Shaping a nanobody against a bacterial SnoaL-like protein

The target is a bacterial protein containing a SnoaL-like domain. Its binding site combines a helical face with neighbouring strands, offering polar side chains, hydrophobic patches and exposed backbone.

Target sequence: MTDEQLLGIWNTYQDAWADVPVGERERLLAASVAADVVYTNPLNEGQGLGNLVKHVGGFQVQFPGAHFRTNKLLVQHGQLLAEWTMFNRDGSEFLTAHSYARFNEQGLLVHLAGFWKT

Starting nanobody sequence: QVQLVESGGGSVQAGGSLRLSCAASGVTGGIFRMGWFRQAPGKQREFVAAISLSSGTTYYADSVKGRFTITRDNAKNTMYLQMDSLKPEDTAVYYCNAREFGPDWEAYDYWGQGTQVTVSS

The predicted pose of the binder on its target:
């Protein structure tokens, strides 16, 4: 896949963290993330697409209306490093942080690691 | 370079409707998000609505949820904001925004010149 296609997959994944209906979240995550995904961040860690759907939904319960925008990406050899900003419901900035991700051969995200101070 | 042109602003009475348009031209990279911000006199610019060009996901500020609807026409590189049930508090200059990754893989924001929306009681 081209880098532009991988960027589209990353952006689709990030959209799933927004305040969307659970069915839409499931669709967005299934379109961007592998079934055997491994994920870790300061809030949680686990594996499997089903568990990730629950984790992302739980985030919206804790931070209602929060959403993310990617500021910068670096992509090489099926790996991605992102800088992104989390915004509160009212559009004010909450924090800027970083993620590492890896794509499988189908171009789906198979490893996700987020980094920020709690 | 990306240029954004807003249209559709004007004056209406409370409870009325307006539809804003934003046409994008000069696109050389991948715009991945478009949206609207607004600024009332003496206030900071605030987020109103956005749409992801990657997934079609829409985003709304709480103050406009259920009253405003953002859509896009991919064939025309045009985004629309339908504003229903307008209130005096919606009075502001509305700015179209687009977000694009440049060749350096950084995201850049582009802004239109703004269009005035005035809602009288």
């Amino acid at each position: 896949m081209t880098d532009e296609q991988l960027l589209g997959i990353w952006n689709t994944y990030q959209d799933a963290w927004a305040d969307v209906p659970v069915g839409e979240r499931e669709r967005l995550l299934a379109a961007s993330v592998a079934a055997d995904v491994v994920y870790t961040n300061p809030l949680n860690e686990g594996q499997g697409l089903g568990n990730l759907v629950k984790h992302v939904g739980g985030f919206q319960v804790q931070f209602p209306g929060a959403h993310f925008r990617t500021n910068k990406l670096l992509v090489q050899h099926g790996q991605l490093l992102a800088e992104w900003t989390m915004f509160n419901r009212d559009g004010s900035e909450f924090l800027t942080a970083h993620s590492y991700a890896r794509f499988n051969e189908q171009g789906l995200l198979v490893h996700l690691a987020g980094f920020w101070k709690t | 370079q990306v240029q954004l042109v807003e249209s559709g602003g004007g004056s209406v009475q409370a409870g009325g409707s307006l539809r804003l348009s934003c046409a994008a031209s000069g696109v050389t990279g991948g715009i991945f998000r478009m949206g609207w911000f607004r600024q009332a006199p003496g206030k900071q610019r605030e987020f109103v609505a956005a749409i992801s060009l990657s997934s079609g996901t829409t985003y709304y500020a709480d103050s406009v949820k259920g009253r405003f609807t953002i859509t896009r026409d991919n064939a025309k590189n045009t985004m629309y904001l339908q504003m229903d049930s307008l209130k005096p508090e919606d009075t502001a200059v509305y700015y179209c925004n687009a977000r694009e990754f440049g060749p350096d893989w950084e995201a850049y924001d582009y802004w239109g010149q703004g269009t005035q929306v005035t809602v009288s009681s």

All structures and binding effects described here are computed predictions, not experimental observations. Residues are numbered sequentially along each chain, without an antibody numbering scheme. Each step makes one or more swaps in the template, the best design so far. Swapped residues belong to the nanobody, and the residues they touch belong to the target.

The first step makes I31N and M34L in CDR1, where neither Ile31 nor Met34 has a steady target contact. The predicted interface is better than that of the starting design, and both swaps are kept. Asn31 rests against Leu7, Leu34 makes no lasting contact, and the nanobody's Ser54 gains contacts with Gly8 and Thr12. The benefit may be indirect and cannot be assigned to either swap.

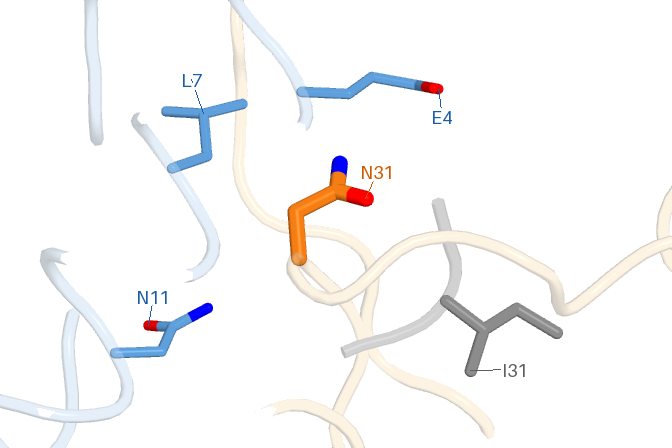
I31N near target Glu4, Leu7 and Asn11, with the old nanobody laid onto the new pose; old side chains are gray, new ones orange and target residues blue. Throughout, dashed lines are the polar contacts of just the one model drawn; the description keeps to bonds found in a majority of the models.

Next comes S54T in CDR2, where Ser54 lies against Gly8 and hydrogen-bonds to it and to Thr12. Under this swap, the interface is predicted to become much weaker. Thr54 still touches Gly8 but loses the hydrogen bonds, perhaps because its extra methyl group fits poorly against the helix.

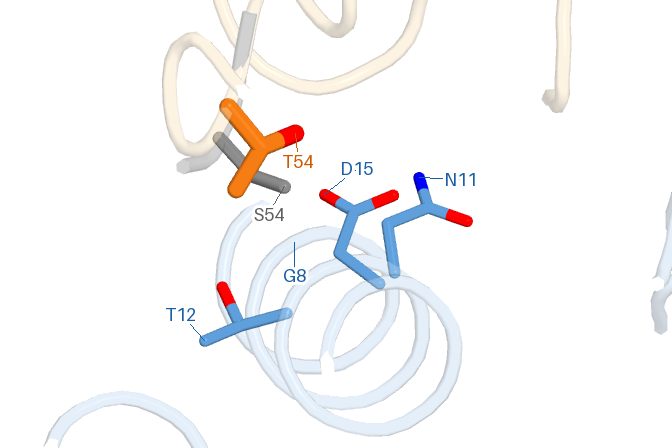
S54T beside target Gly8, Asn11, Thr12 and Asp15.

T57I replaces a CDR2 threonine that rests on Asp15. The predicted binding outcome is a gain, and the swap joins the template. Ile57 keeps that contact and reaches Val20, Glu24 and Leu28, suggesting that its larger, nonpolar side chain covers a patch that threonine leaves open.

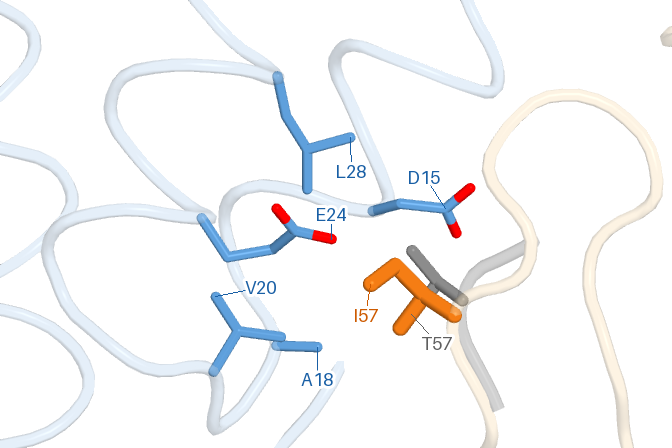
T57I among target Asp15, Val20, Glu24 and Leu28.

S54T is then paired with I57L, altering both the serine at Gly8 and Thr12 and the isoleucine on that patch. The modelled interface is far worse than the template's. Thr54 loses the bond to the Thr12 backbone, while Leu57 no longer reaches Glu24 or Leu28. Since S54T is costly alone, leucine's share is uncertain.

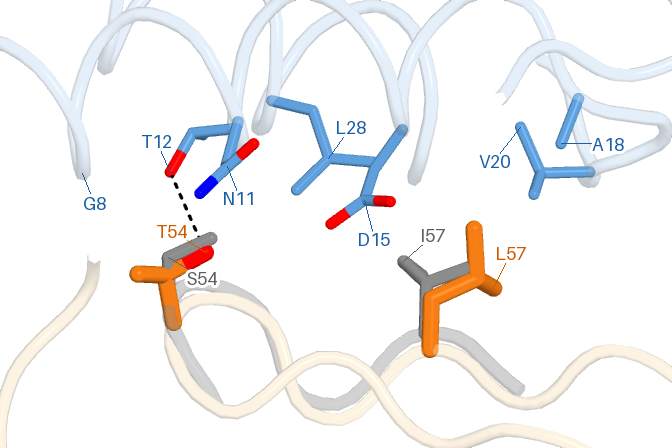
S54T and I57L near target Gly8, Thr12, Val20 and Leu28.

The following step combines R33K in CDR1 with G102K and A107S in CDR3. Arg33 forms a salt bridge with Asp15, Gly102 grazes Leu7 and Leu73, and Ala107 brushes Asn71. The interface is expected to become stronger, and all three swaps are carried forward. Lys33 keeps the bridge, Lys102 makes only glancing contacts, and Ser107 hydrogen-bonds to the Asn71 backbone. That bond may help, but the swaps are not separated here.

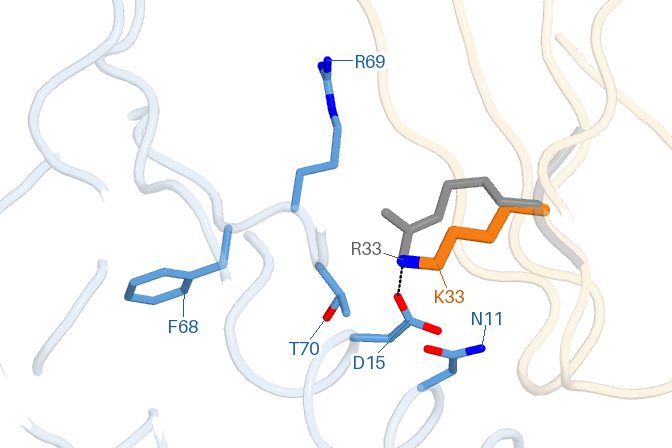
R33K near target Asp15, Phe68 and Arg69.

S54H puts a ring in place of the serine that touches Gly8 and bonds to Thr12. Against the template, the computed outcome is a loss. His54 keeps the Thr12 bonds but leans on Asn11 and Thr12 instead of Gly8, suggesting that hydrogen bonding does not make up for the fit of a small residue.

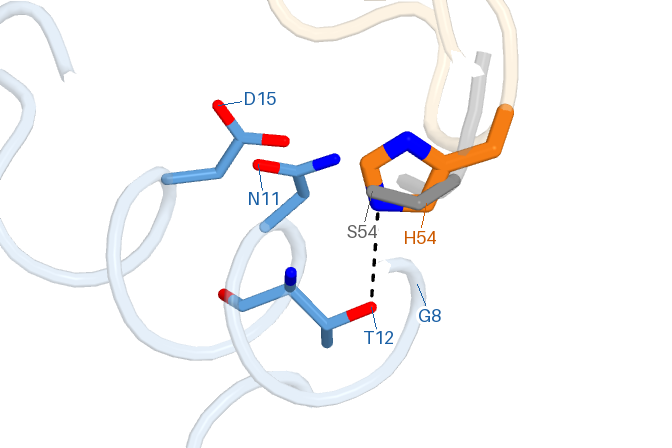
S54H beside target Gly8, Asn11 and Thr12.

In CDR3, P103Y replaces a proline that contacts Asp3, Leu7 and Val75 and shares a backbone hydrogen bond with Val75. The predicted interface is far poorer than the template's. Tyr103 touches Asp3, Leu7 and Leu73 but loses Val75 altogether. Proline's rigid ring may hold the loop in a shape suited to that backbone pairing.

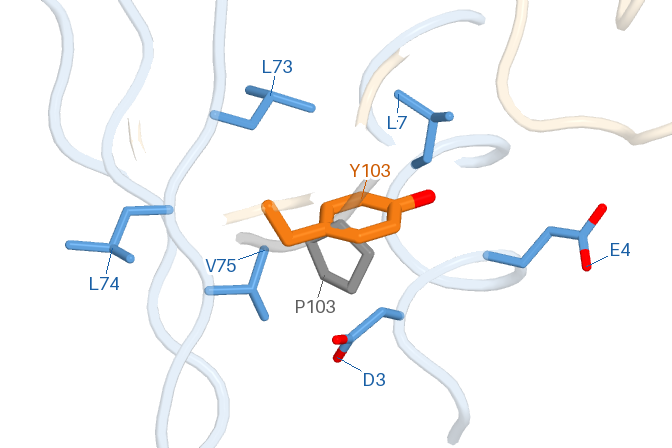
P103Y near target Asp3, Leu7, Leu73 and Val75.

N31G and S54R together change the asparagine on Leu7 and the serine at Gly8 and Thr12. Binding is predicted to weaken. Gly31 has no stable contact, and Arg54 bonds to Gly8 and the Thr12 side chain but not the Thr12 backbone. The nanobody's Lys33 and Ser55 also lose contacts with Asp15, so arginine may unsettle its neighbours, although glycine could contribute.

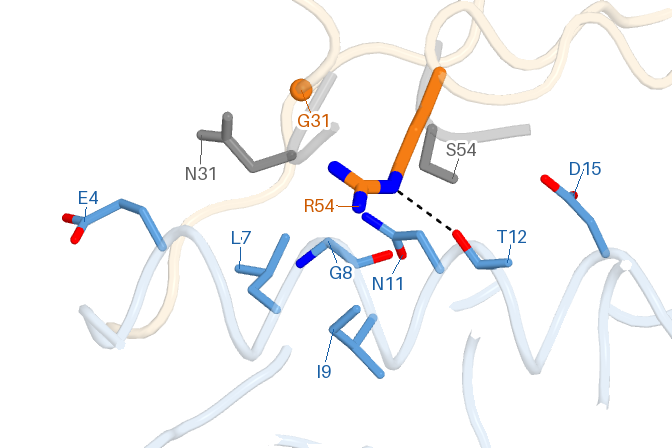
N31G and S54R near target Leu7, Gly8, Thr12 and Asp15.

Another step makes N31K and Y59R. Asn31 touches Leu7, while Tyr59 in CDR2 hydrogen-bonds to Asp15 and lies against Ala18 and His67. The modelled result is a loss. Lys31 adds a salt bridge to Glu4, and Arg59 bonds to His67 but gives up Asp15 and Ala18. The tyrosine's contacts plausibly matter more than the new charge pair.

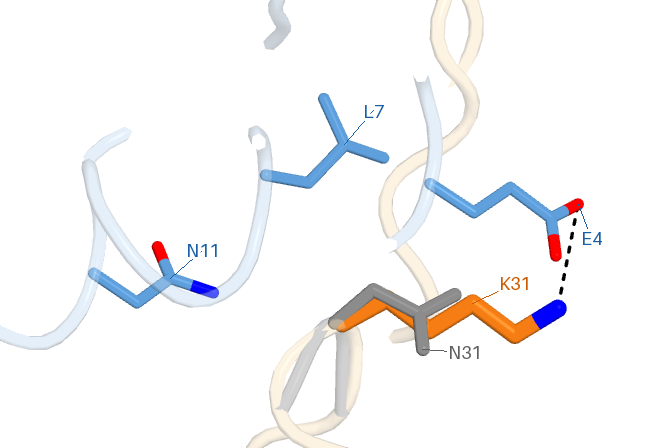
N31K near target Glu4, Leu7 and Asn11.

S52A and W105F alter two loops at once. Ser52 in CDR2 hydrogen-bonds to Asp15; Trp105 in CDR3 covers Lys72 to Leu74, Leu81 to Glu83, and His98, and pairs with the Leu73 backbone. The computed interface is worse than the template's. Ala52 lacks the hydroxyl for Asp15, and Phe105 keeps everything except His98. Either loss could be responsible.

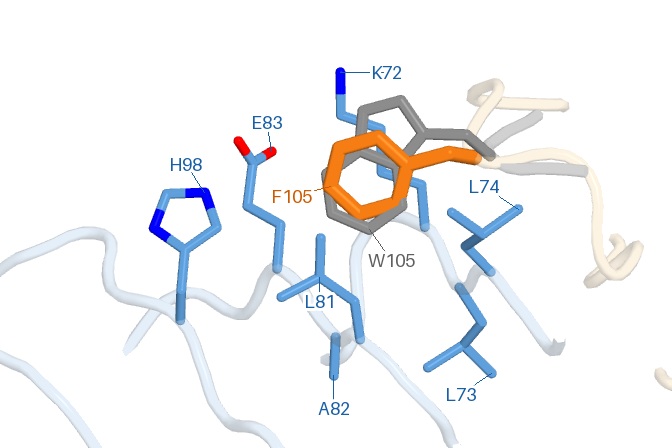
W105F against target Lys72, Leu74, Leu81 and His98.

F101W and P103M both fall in CDR3, where Phe101 contacts Asn11, Thr70, Asn71 and Leu73, and Pro103 meets Asp3, Leu7 and Val75. Under this pair, the interface is expected to weaken. Trp101 trades Asn71 for a bond to the Thr70 backbone. Met103 adds Leu6 but loses the backbone bond to Val75, which may outweigh the extra packing.

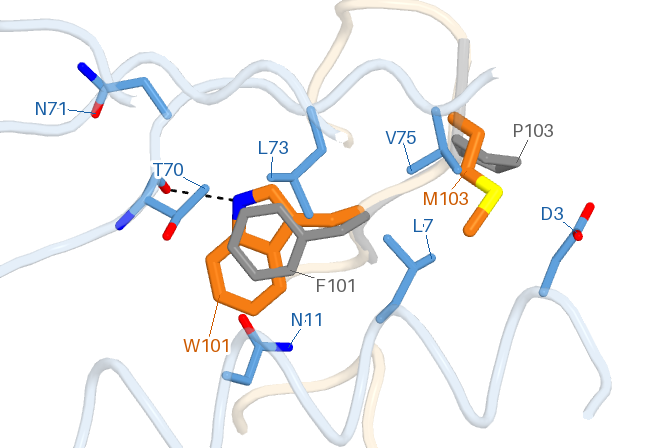
F101W and P103M near target Leu7, Thr70, Leu73 and Val75.

F101H changes only the ring lying on Asn11, Thr70, Asn71 and Leu73. The predicted outcome is a wash, so the template stands. His101 loses Asn11 but bonds to the Thr70 backbone and keeps the other contacts, suggesting that a more polar aromatic ring can serve here.

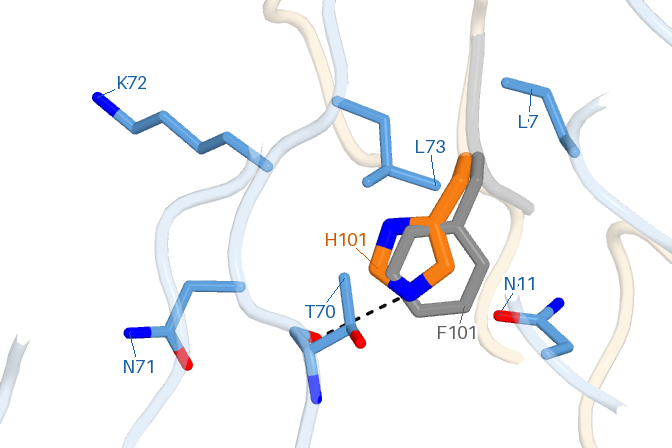
F101H among target Asn11, Thr70, Asn71 and Leu73.

S107L replaces the serine bonded to the Asn71 backbone. The modelled interface is about equal to the template's, and serine stays. Leu107 gives up the bond and lies against Asn71 and Lys72. Perhaps packing compensates, or the bond contributes little.

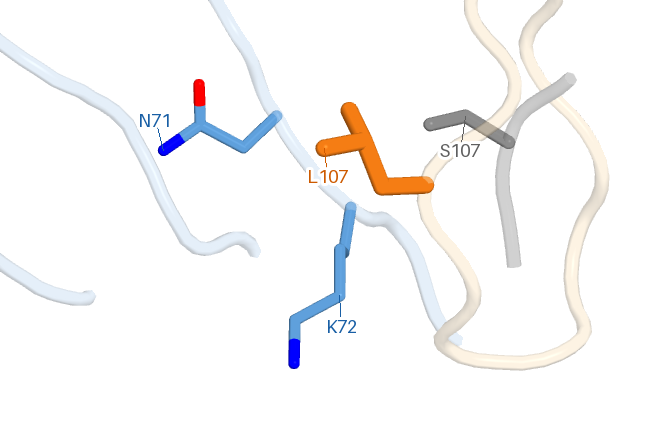
S107L beside target Asn71 and Lys72.

P103I and W105E change the proline paired with the Val75 backbone and the tryptophan spread across the target's strands. The interface is predicted to become weaker. Ile103 still meets Asp3, Leu7 and Val75 but lacks the backbone bond, and Glu105 only skims Asn71, Lys72 and Leu73. A smaller, charged side chain probably cannot replace tryptophan on this partly hydrophobic surface, though both swaps may contribute.

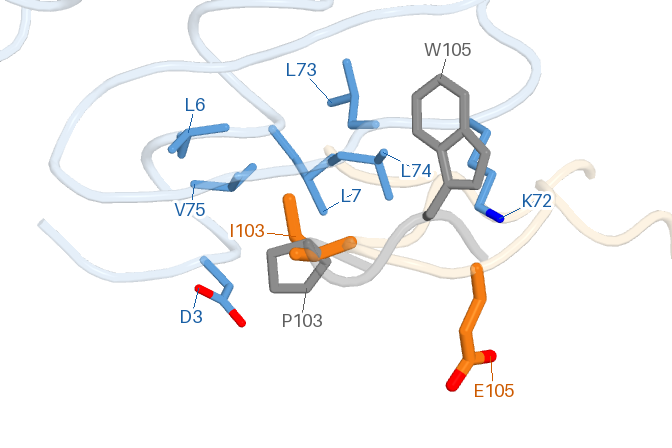
P103I and W105E near target Asp3, Leu7, Lys72, Leu73 and Val75.

F101W returns alongside P103R, replacing the phenylalanine on Asn11, Thr70, Asn71 and Leu73 and the proline on Asp3, Leu7 and Val75. The computed binding outcome is a wash, leaving the template unchanged. Trp101 again bonds to the Thr70 backbone. Arg103 loses Leu7 but forms a salt bridge with Asp3 and a hydrogen bond to the Val75 backbone. These polar contacts may explain why arginine fares better than methionine beside the same tryptophan.

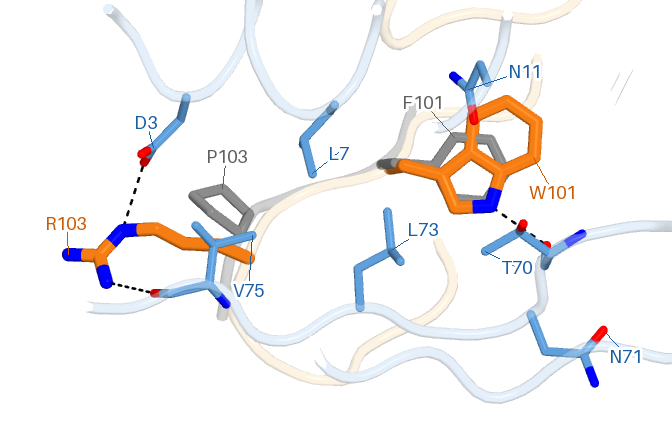
F101W and P103R near target Asp3, Thr70, Leu73 and Val75.

N31I restores the original isoleucine in place of the asparagine touching Leu7. The predicted interface is roughly as good as the template's, and Asn31 is retained. Ile31 has no steady contact, and the nanobody's Ser54 loses part of its hold on the helix, but its Phe32 now meets Leu7, Gly8 and Asn11. CDR1 seems to have more than one workable arrangement.

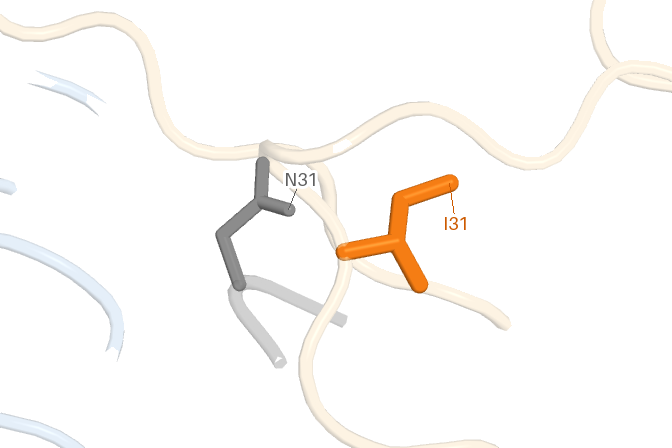
N31I, with the old nanobody laid onto the new pose and no target residue close enough to be drawn.

N31Y, Y59L and F101I span all three loops. Asn31 rests on Leu7, Tyr59 engages Asp15, Ala18 and His67, and Phe101 lies on Asn11, Thr70, Asn71 and Leu73. Under these swaps, the interface is expected to become much weaker. Tyr31 shifts to Asn11, Leu59 keeps only His67, and Ile101 keeps only Thr70 and Leu73. The nanobody's Ser54 also loses its contacts with Gly8 and Thr12, so the cost is probably spread over several positions.

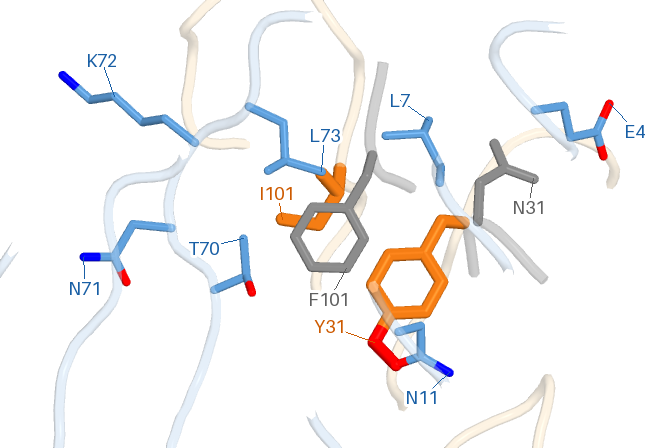
N31Y and F101I near target Leu7, Asn11, Thr70 and Leu73.

F101M puts a flexible chain in place of the ring on Asn11, Thr70, Asn71 and Leu73. Compared with the template, the predicted binding outcome is a loss. Met101 keeps all of these but Asn71, and the nanobody's Pro103 loses its backbone bond to Val75. Since histidine is tolerated, a flat ring here may help position the rest of CDR3.

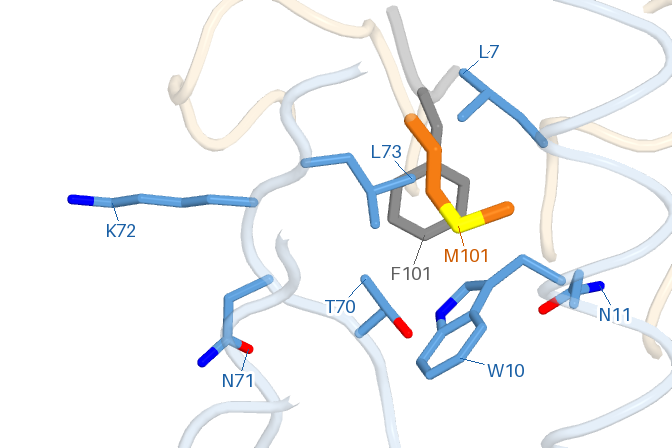
F101M among target Asn11, Thr70, Asn71 and Leu73.

The best design overall is the template formed at the fifth step, carrying I31N, R33K, M34L, T57I, G102K and A107S. It is predicted to bind far better than the starting nanobody, and its interface is modelled with confidence.

Final nanobody sequence: QVQLVESGGGSVQAGGSLRLSCAASGVTGGNFKLGWFRQAPGKQREFVAAISLSSGITYYADSVKGRFTITRDNAKNTMYLQMDSLKPEDTAVYYCNAREFKPDWESYDYWGQGTQVTVSS

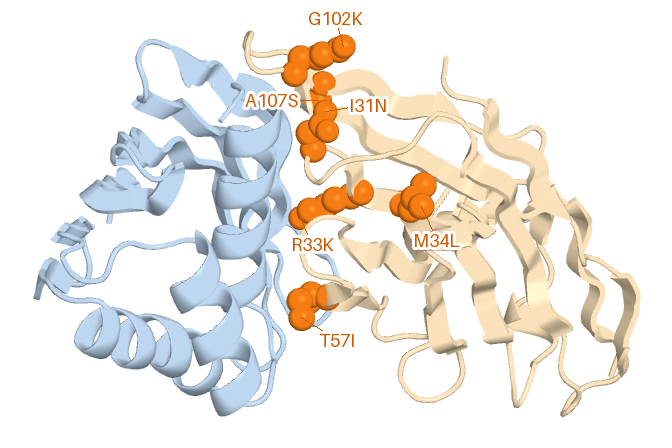
The whole final complex, with the target pale blue, the nanobody pale orange and the side chains that differ from the start as orange spheres.

On the target's helical face, the predictions favor a small serine at nanobody position 54, against Gly8 and Thr12, and a nonpolar isoleucine at 57, reaching Val20, Glu24 and Leu28. They also favor surrounding the target's Asp15 with the hydroxyls of the nanobody's Ser52, Ser55 and Tyr59. Lys33 adds a salt bridge there, although several variants lose it at no apparent net cost.

Along the target's strands, the predictions favor an aromatic ring at nanobody position 101, a broad tryptophan at 105, and a residue at 103 that hydrogen-bonds to the Val75 backbone, as proline and arginine do. Positions 31 and 107 are more forgiving, accepting isoleucine and leucine respectively. The swaps to avoid are larger residues at 54, tyrosine at 103 and methionine at 101. Removing the hydroxyls at 52 or 59, or shrinking Trp105, also looks unfavorable, though that evidence comes only from combined swaps.